The target was an Rrf2 family transcriptional regulator from unclassified Nitrospirota.

Target sequence: MYFSAKGEYGIMAVLDLALTNGSAPVQAKAIADRQGIPLRFLEHILRALRHAGLVESARGAHGGYRLAKPASEIRIGDVIQAVDGPIAMPARVLPRLRNGNGHRTSHGSLVQGVWVEVKASVLETLNRTTLADLCHRARDLEAQRVLMYHI

Starting minibinder: SEKLIDFLKEVRMHIRELKEAIIQGRALYEKPKRSGLASEEELEDIKKFTAEVFEEELQDLRQAIIDYRASL

Predicted complex (target, then binder):
């Protein structure tokens, strides 16, 4: 699985913030209740997102969380990195070449080359996809649901 | 004293939060485990996440102790 529980919850949290409203802070408990995330675990995620500069918090009666920058400037890769650390290829997927000048033509090296390209494509998608892209997709899906109920 | 009583109430609150982290972490772990569909990597990921939440709460408790001592 490419997304850890932290990665999934992180994306769900920032998407909730982006869709719920643009200016007013959102209480962590409200996000937790809507998304079915244990509150303590969500608060851990929100701390990581705040430390990365993706969300900001405010105290008081009007306190809560909001995005620290526009959804169009938040890449999905940024969210995963904030909660999980750098998006890295596992060592077993990127084997080090041995006893060579950096060239190996073994079948194992060829298979690992395919995995390297697959992983690079995944990372490119995550780094190209913005939170705004997900917001648009979410709104499109909701519009489709409304049309289905109309039938 | 009032400071000590308030501190003990705060400590009790932090201990409750530590217990809640474990309880919630077990719930997150048990559902996919019972399904039989979760990989070992998925289950280990949930355990690591639970440990991080627990350690964060433990640090909050440690900080409360430090703050109390500084207030004396």
């Amino acid at each position: 699985m490419y997304f850890s529980a932290k990665g999934e919850y992180g994306i769900m949290a920032v998407l909730d913030l982006a869709l719920t409203n643009g200016s007013a802070p959102v209480q962590a408990k409200a996000i937790a209740d809507r998304q079915g995330i244990p509150l303590r675990f969500l608060e851990h995620i929100l701390r990581a997102l705040r430390h990365a500069g993706l969300v900001e918090s405010a105290r008081g009666a009007h306190g809560g969380y909001r995005l620290a920058k526009p959804a169009s400037e938040i890449r999905i890769g940024d969210v995963i990195q904030a909660v999980d650390g750098p998006i890295a290829m596992p060592a077993r997927v990127l084997p080090r070449l041995r006893n060579g000048n950096g060239h190996r033509t073994s079948h194992g090296s060829l298979v690992q080359g395919v995995w390297v390209e697959v992983k690079a494509s995944v990372l490119e998608t995550l780094n190209r996809t913005t939170l705004a892209d997900l917001c648009h997709r979410a709104r499109d899906l909701e519009a489709q649901r409304v049309l289905m109920y109309h039938i | 004293s009032e400071k000590l009583i308030d501190f003990l109430k705060e400590v009790r609150m932090h201990i409750r939060e530590l217990k809640e982290a474990i309880i919630q972490g077990r719930a997150l772990y048990e559902k996919p485990k019972r399904s039989g569909l979760a990989s070992e990597e998925e289950l280990e990921d949930i355990k690591k996440f639970t440990a991080e939440v627990f350690e964060e709460e433990l640090q909050d408790l440690r900080q409360a102790i430090i703050d109390y001592r500084a207030s004396l």

All structures, and all gains, losses or neutral effects described here, were computed rather than measured.

The first mutant carried F49->R in the binder's second helix, where F49 packed against target A5, K6, Y9, F41, H44 and I45. Predicted binding was greatly reduced, and no reliable complex was obtained. Arginine probably suited this largely nonpolar pocket poorly, bringing a positive charge near target K6.

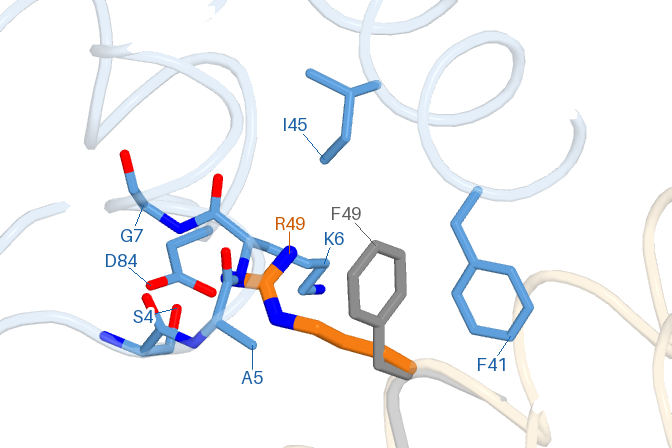
F49->R overlaid on the baseline pose near target A5, K6, F41 and I45, with the old side chain gray, the new one orange and target residues blue. Here and below, any dashes link polar atoms that lie close in one sampled model; the discussion ignores those that don't recur across predictions.

R34->E reversed a charge in the binder's first helix, at a residue with no persistent target contact. Predicted binding was weaker. E34 made no steady contact either, but binder D60 lost its salt bridge to target R47. The contacts did not explain this distant effect.

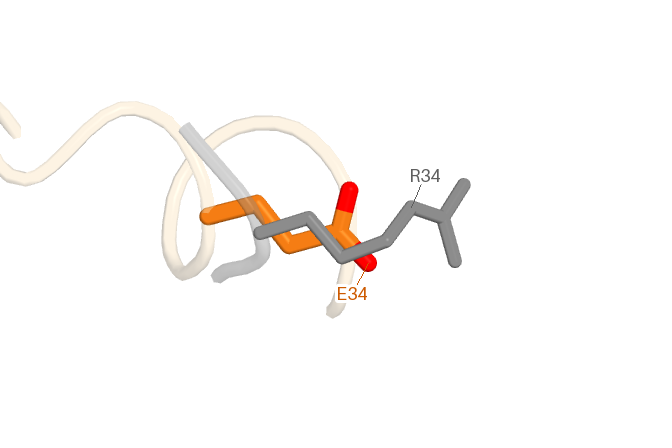
R34->E, with no target residue near enough to be drawn.

F49->M placed a flexible, nonpolar side chain in the pocket occupied by the binder's phenylalanine. The mutation was expected to reduce affinity sharply. M49 still touched target A5, K6, Y9 and F41 but not H44 or I45, and the D60 salt bridge was lost. Filling the pocket apparently required the ring's breadth as well as hydrophobicity.

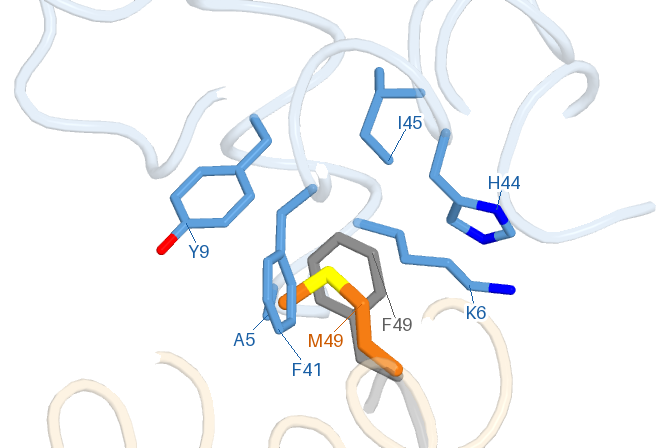
F49->M with target A5, K6, Y9, F41, H44 and I45.

Another mutant combined L28->F, D45->T, F49->L and E52->D. Besides the pocket residue, these replaced L28, which lay against target P38 and F41; D45, which touched target S4 and hydrogen-bonded to the A5 backbone; and E52, which engaged target K6 and H44. Predicted binding was much weaker, with no dependable pose. Loss of the F49 ring may have contributed, but the effects could not be separated.

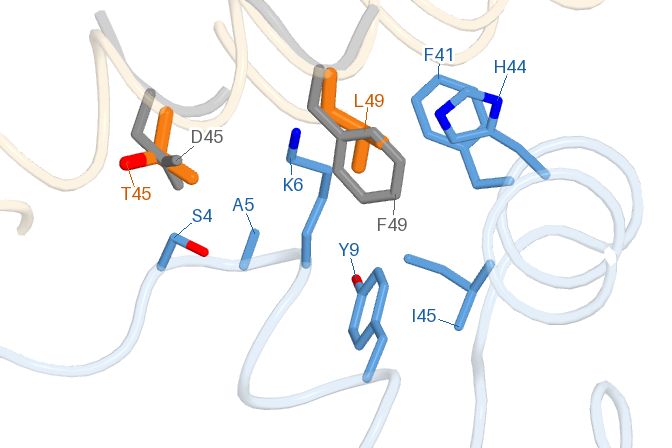
F49->L and D45->T on the baseline pose, near target S4, A5, K6 and F41.

E42->I, F49->L, V53->Q and E57->Y were introduced together in the second helix. Binder E42 had no steady contact, F49 filled the pocket, V53 packed against target R40, F41 and H44, and E57 formed a salt bridge with R40. Predicted binding fell steeply, and the binder's placement became uncertain. Shrinking F49 while making nearby V53 polar plausibly disrupted the hydrophobic center.

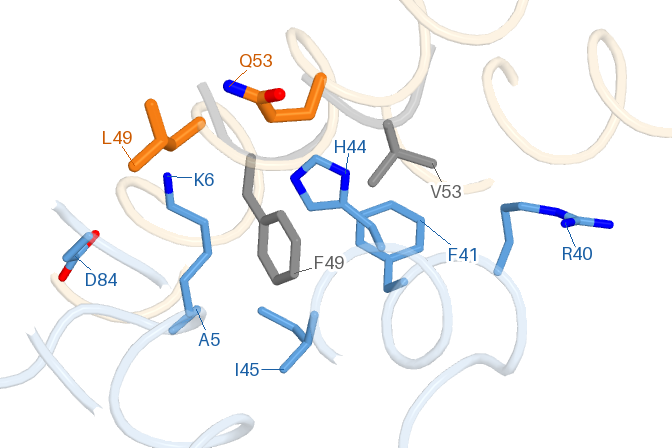
F49->L and V53->Q on the baseline pose, near target R40, F41, H44 and I45.

The set E42->A, V53->Q, E56->W and E57->N retained F49 but also replaced binder E56, which hydrogen-bonded to target H44 and paired with R47. This combination was expected to reduce affinity greatly and gave no convincing complex. Removing acids opposite both target arginines, R40 and R47, was one possible cause, and altered packing at position 53 another.

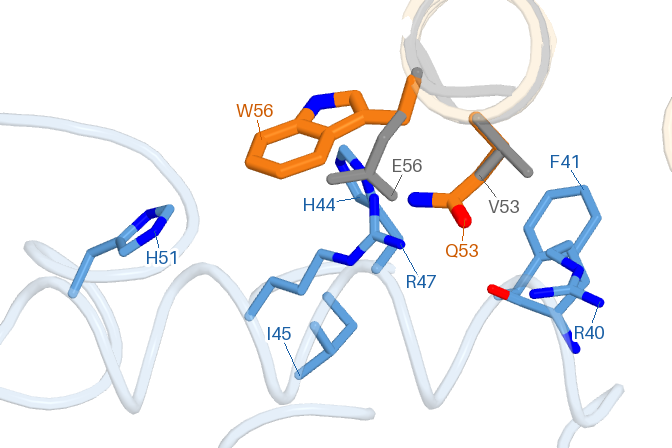
E56->W and V53->Q on the baseline pose, near target R40, F41, H44 and R47.

E17->K, E41->Q and E42->D accompanied F49->Y. Binder E17 only grazed target R40, and neither E41 nor E42 made steady contact. Predicted binding was far weaker, and no pose could be trusted. The tyrosine hydroxyl may have fitted the pocket poorly, or K17 may have repelled R40.

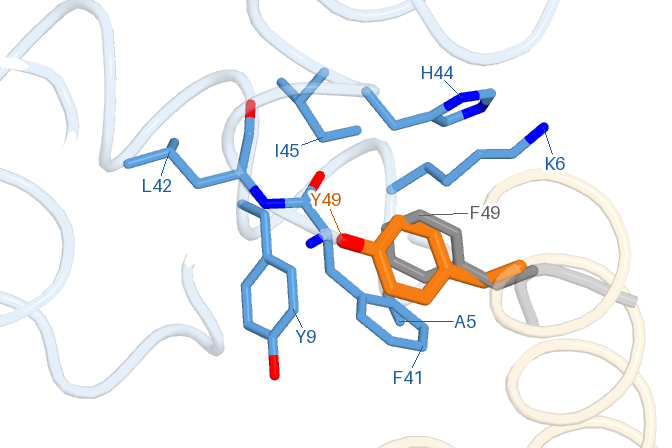
F49->Y on the baseline pose, near target Y9, F41, H44 and I45.

D45->E lengthened the binder acid that touched target S4 and the A5 backbone. Predicted binding was strongly reduced. E45 lost those contacts and approached target D84, while binder E56 and D60 lost packing and a salt bridge, respectively, with target R47. The extra methylene probably carried the carboxylate past its backbone partner and toward a like charge.

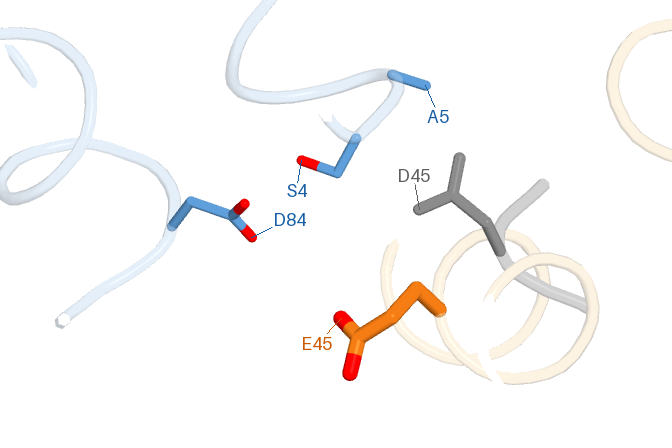
D45->E with target S4, A5 and D84.

E57->K reversed the charge of a binder residue paired with target R40. A large loss of affinity was predicted, and the complex could not be modelled reliably. Lysine likely turned attraction to the arginine into repulsion.

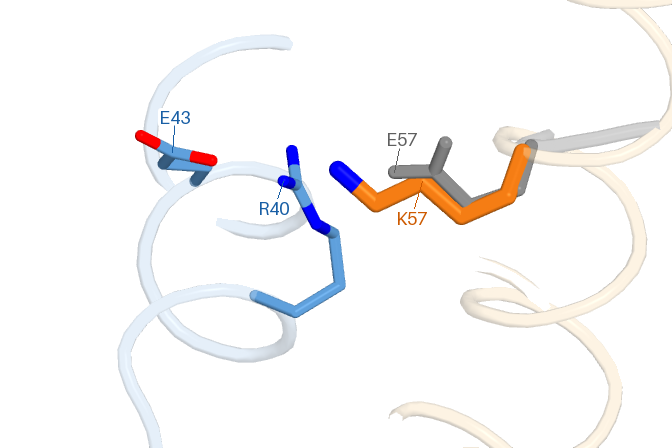
E57->K on the baseline pose, near target R40 and E43.

E41->L made a second-helix position nonpolar where the binder had no lasting target contact. Predicted binding was much weaker. L41 gained no steady partner, and the distant salt bridge between binder D60 and target R47 disappeared. The local contacts offered no explanation.

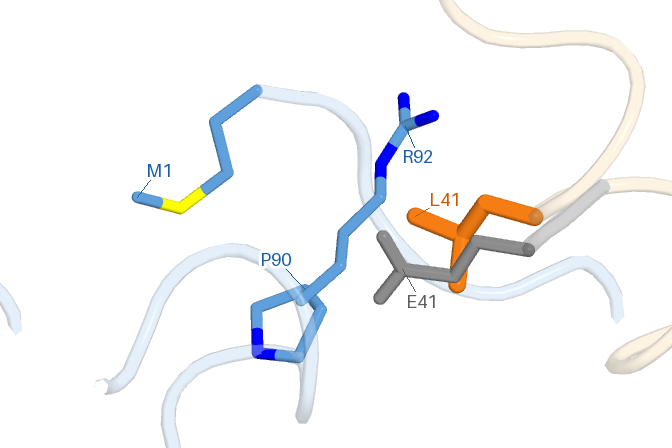
E41->L with target M1, P90 and R92.

Q24->A, E41->L, E56->R and D60->Q formed the next mutant. Binder Q24 had rested against target P38 and F41, while E56 and D60 both paired with target R47. These mutations were expected to reduce affinity severely, and the pose was unresolved. R47 would have faced an arginine and an amide instead of acids, although E41->L had already been unfavorable alone.

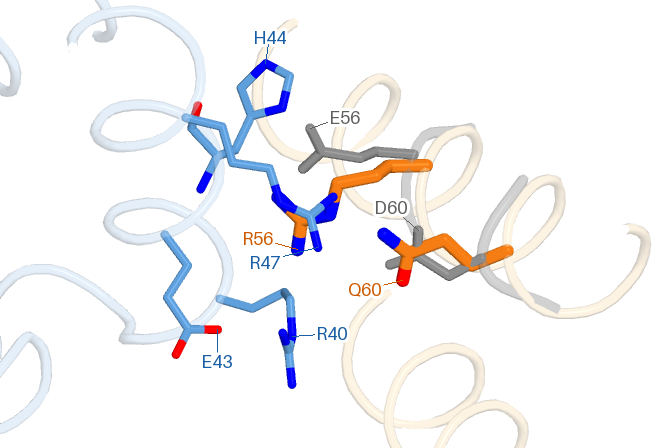
E56->R and D60->Q on the baseline pose, near target H44 and R47.

E17->N substituted a shorter, neutral residue for the first-helix glutamate that grazed target R40. Predicted binding was improved, and this mutant became the baseline. N17 packed against R40, binder E20 gained packing and a salt bridge with it, and binder Q24 hydrogen-bonded to its backbone, while L28 lost contact with target P38. The smaller side chain may have let the first helix settle around the arginine.

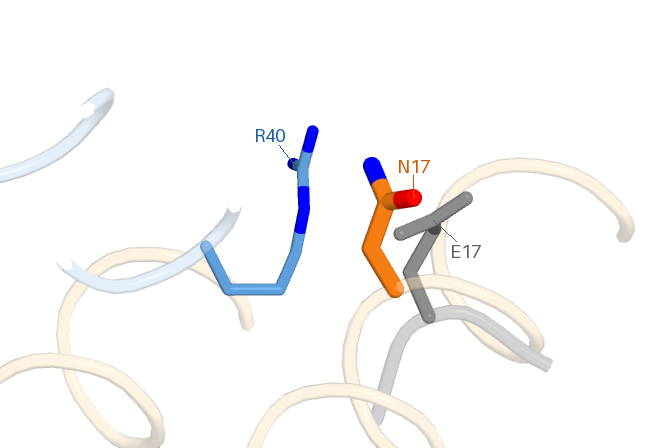
E17->N with target R40.

On this baseline, Q24->S, L28->Q, E52->A and E56->D were combined. Binder Q24 contacted target P38, R40 and F41, L28 now lay against Y9 and F41, E52 paired with K6, and E56 engaged H44 and R47. Predicted binding dropped markedly, leaving no credible pose. Shorter or more polar side chains probably sacrificed both aromatic packing and charge pairing.

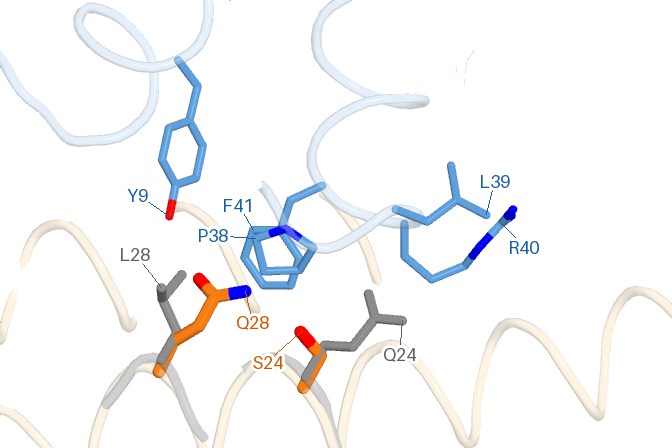
Q24->S and L28->Q on the baseline pose, near target Y9, P38, R40 and F41.

G25->L, E41->I, T50->V and V53->N mainly altered the binder surface around target F41, which G25 skimmed and T50 and V53 packed against; binder E41 by now touched target R92. Predicted binding was greatly reduced, with no well-defined complex. Leucine may have crowded the F41 ring and asparagine may have weakened its nonpolar surroundings, but neither was tested alone.

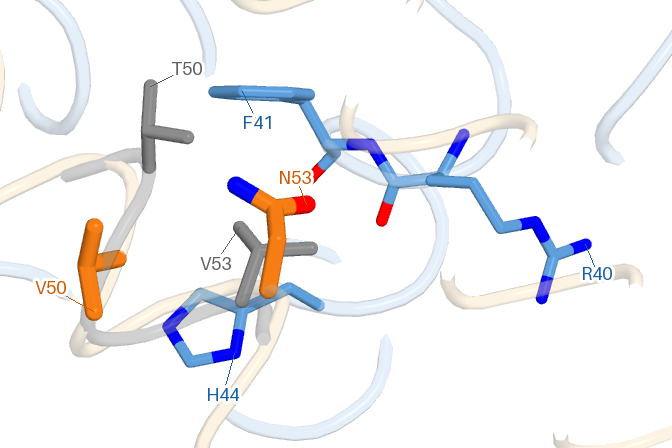
V53->N and T50->V on the baseline pose, near target R40, F41 and H44.

R12->E, E20->D, E57->L and Q59->N were made together. Binder E20 paired with target R40, E57 now only brushed it, and R12 and Q59 had no steady contacts. The combination was expected to enhance affinity and was carried forward as the baseline. D20 kept the packing and salt bridge, L57 remained marginal, and N17 gained a hydrogen bond to R40. A closer polar fit around that arginine may have helped, though no single mutation could be credited.

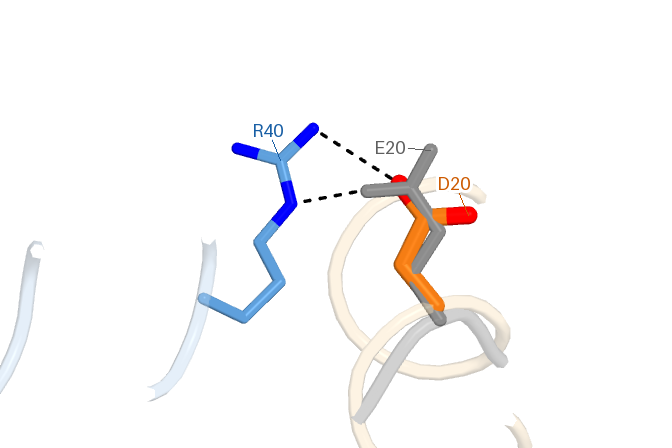
E20->D with target R40.

D60->E extended the binder acid paired with target R47. Despite the conserved charge, predicted binding was far weaker and the pose uncertain. The salt bridge may have depended on aspartate's shorter reach.

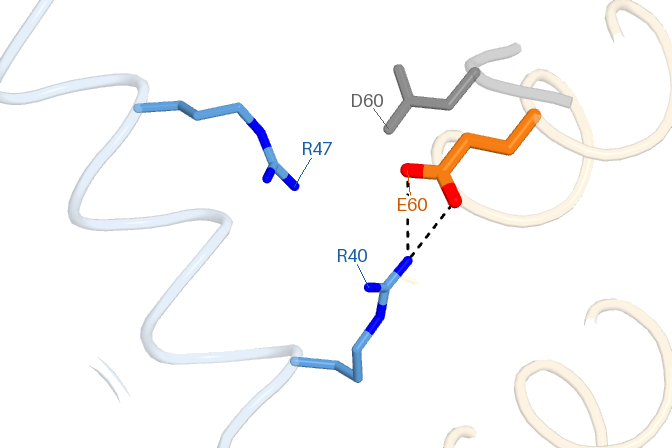
D60->E with target R40 and R47.

D45->L replaced the binder's contact with target S4 and A5 by a nonpolar side chain. This was expected to reduce affinity substantially, and no reliable placement emerged. Leucine could not accept the backbone hydrogen bond; together with D45->E, this suggested a need for a short polar acceptor.

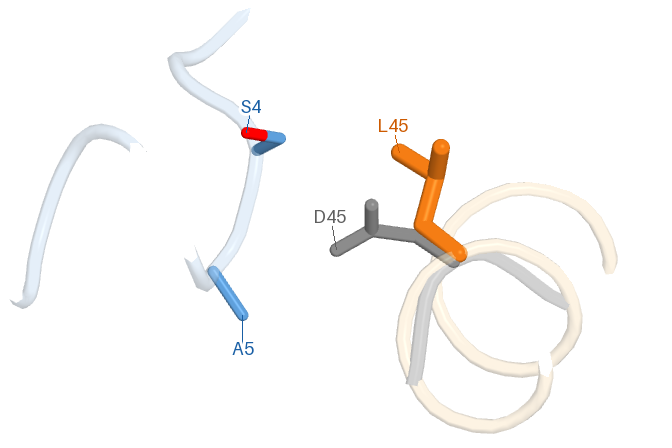
D45->L on the baseline pose, near target S4 and A5.

Q24->H, L28->F, E41->I and E56->M affected both helices. Binder Q24 and L28 flanked target F41, E41 now formed a salt bridge with target R92, and E56 engaged target H44 and R47. Predicted binding was much weaker, without a trustworthy pose. Added rings may have crowded F41, and the removed acids could no longer pair with the arginines.

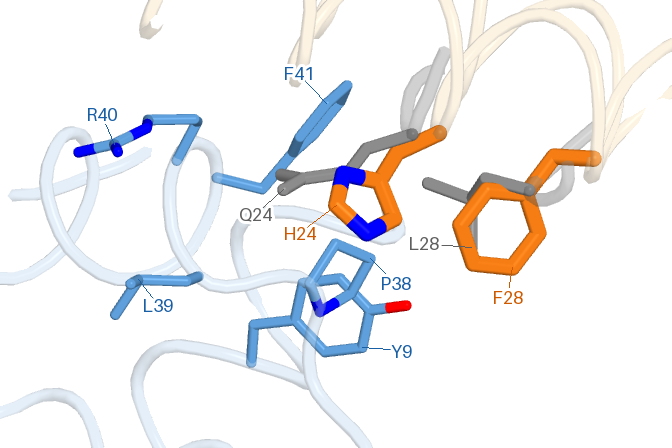
Q24->H and L28->F on the baseline pose, near target Y9, P38, R40 and F41.

D20->Q, E41->S, D45->K and E56->L removed binder acids that contacted target R40, R92, the A5 backbone and R47, respectively. Predicted binding was heavily reduced, and the binder had no dependable position. Lost charge complementarity with this basic surface was a likely contributor, as was loss of the D45 hydrogen bond.

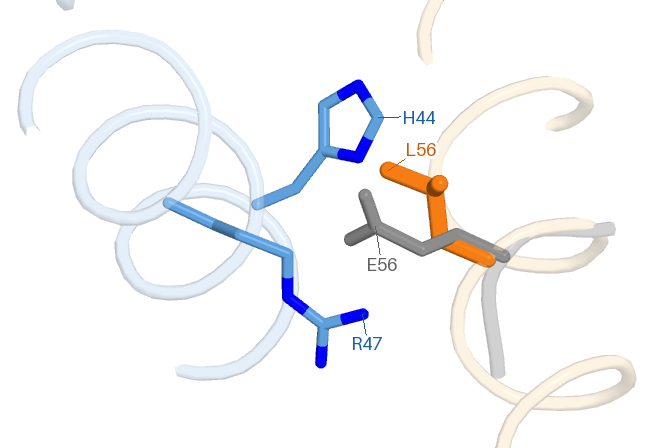
E56->L on the baseline pose, near target H44 and R47.

The best design retained E17->N together with R12->E, E20->D, E57->L and Q59->N. Its interface was modelled with confidence, and its predicted binding was much stronger than that of the starting design.

Final minibinder: SEKLIDFLKEVEMHIRNLKDAIIQGRALYEKPKRSGLASEEELEDIKKFTAEVFEELLNDLRQAIIDYRASL

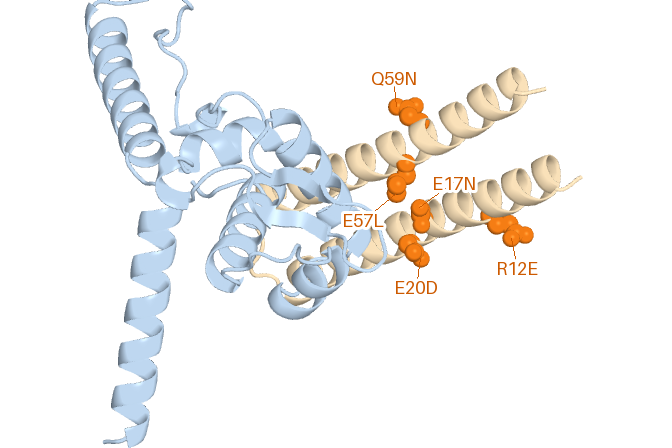
The final complex, with the target pale blue, the binder pale orange and side chains differing from the start as orange spheres.

Overall, the predictions favored a hydrophobic center bordered by acids of the appropriate length. Phenylalanine at binder position 49 filled the pocket formed by target A5, K6, Y9, F41, H44 and I45. Binder Q24, L28, T50 and V53 surrounded target F41, although these positions were changed only in groups. Target R40 was best accommodated by a small amide at binder position 17, an acid at 20 and a backbone hydrogen bond from Q24. Binder D45 engaged the target A5 backbone, E52 paired with K6, E56 and D60 with R47, and E41 with R92.

The predictions disfavored replacing F49, lengthening D45 or D60, making positions 41 or 45 hydrophobic, and placing positive charge opposite the target's arginines. Positions without steady contacts were not necessarily free to vary, as R34->E showed.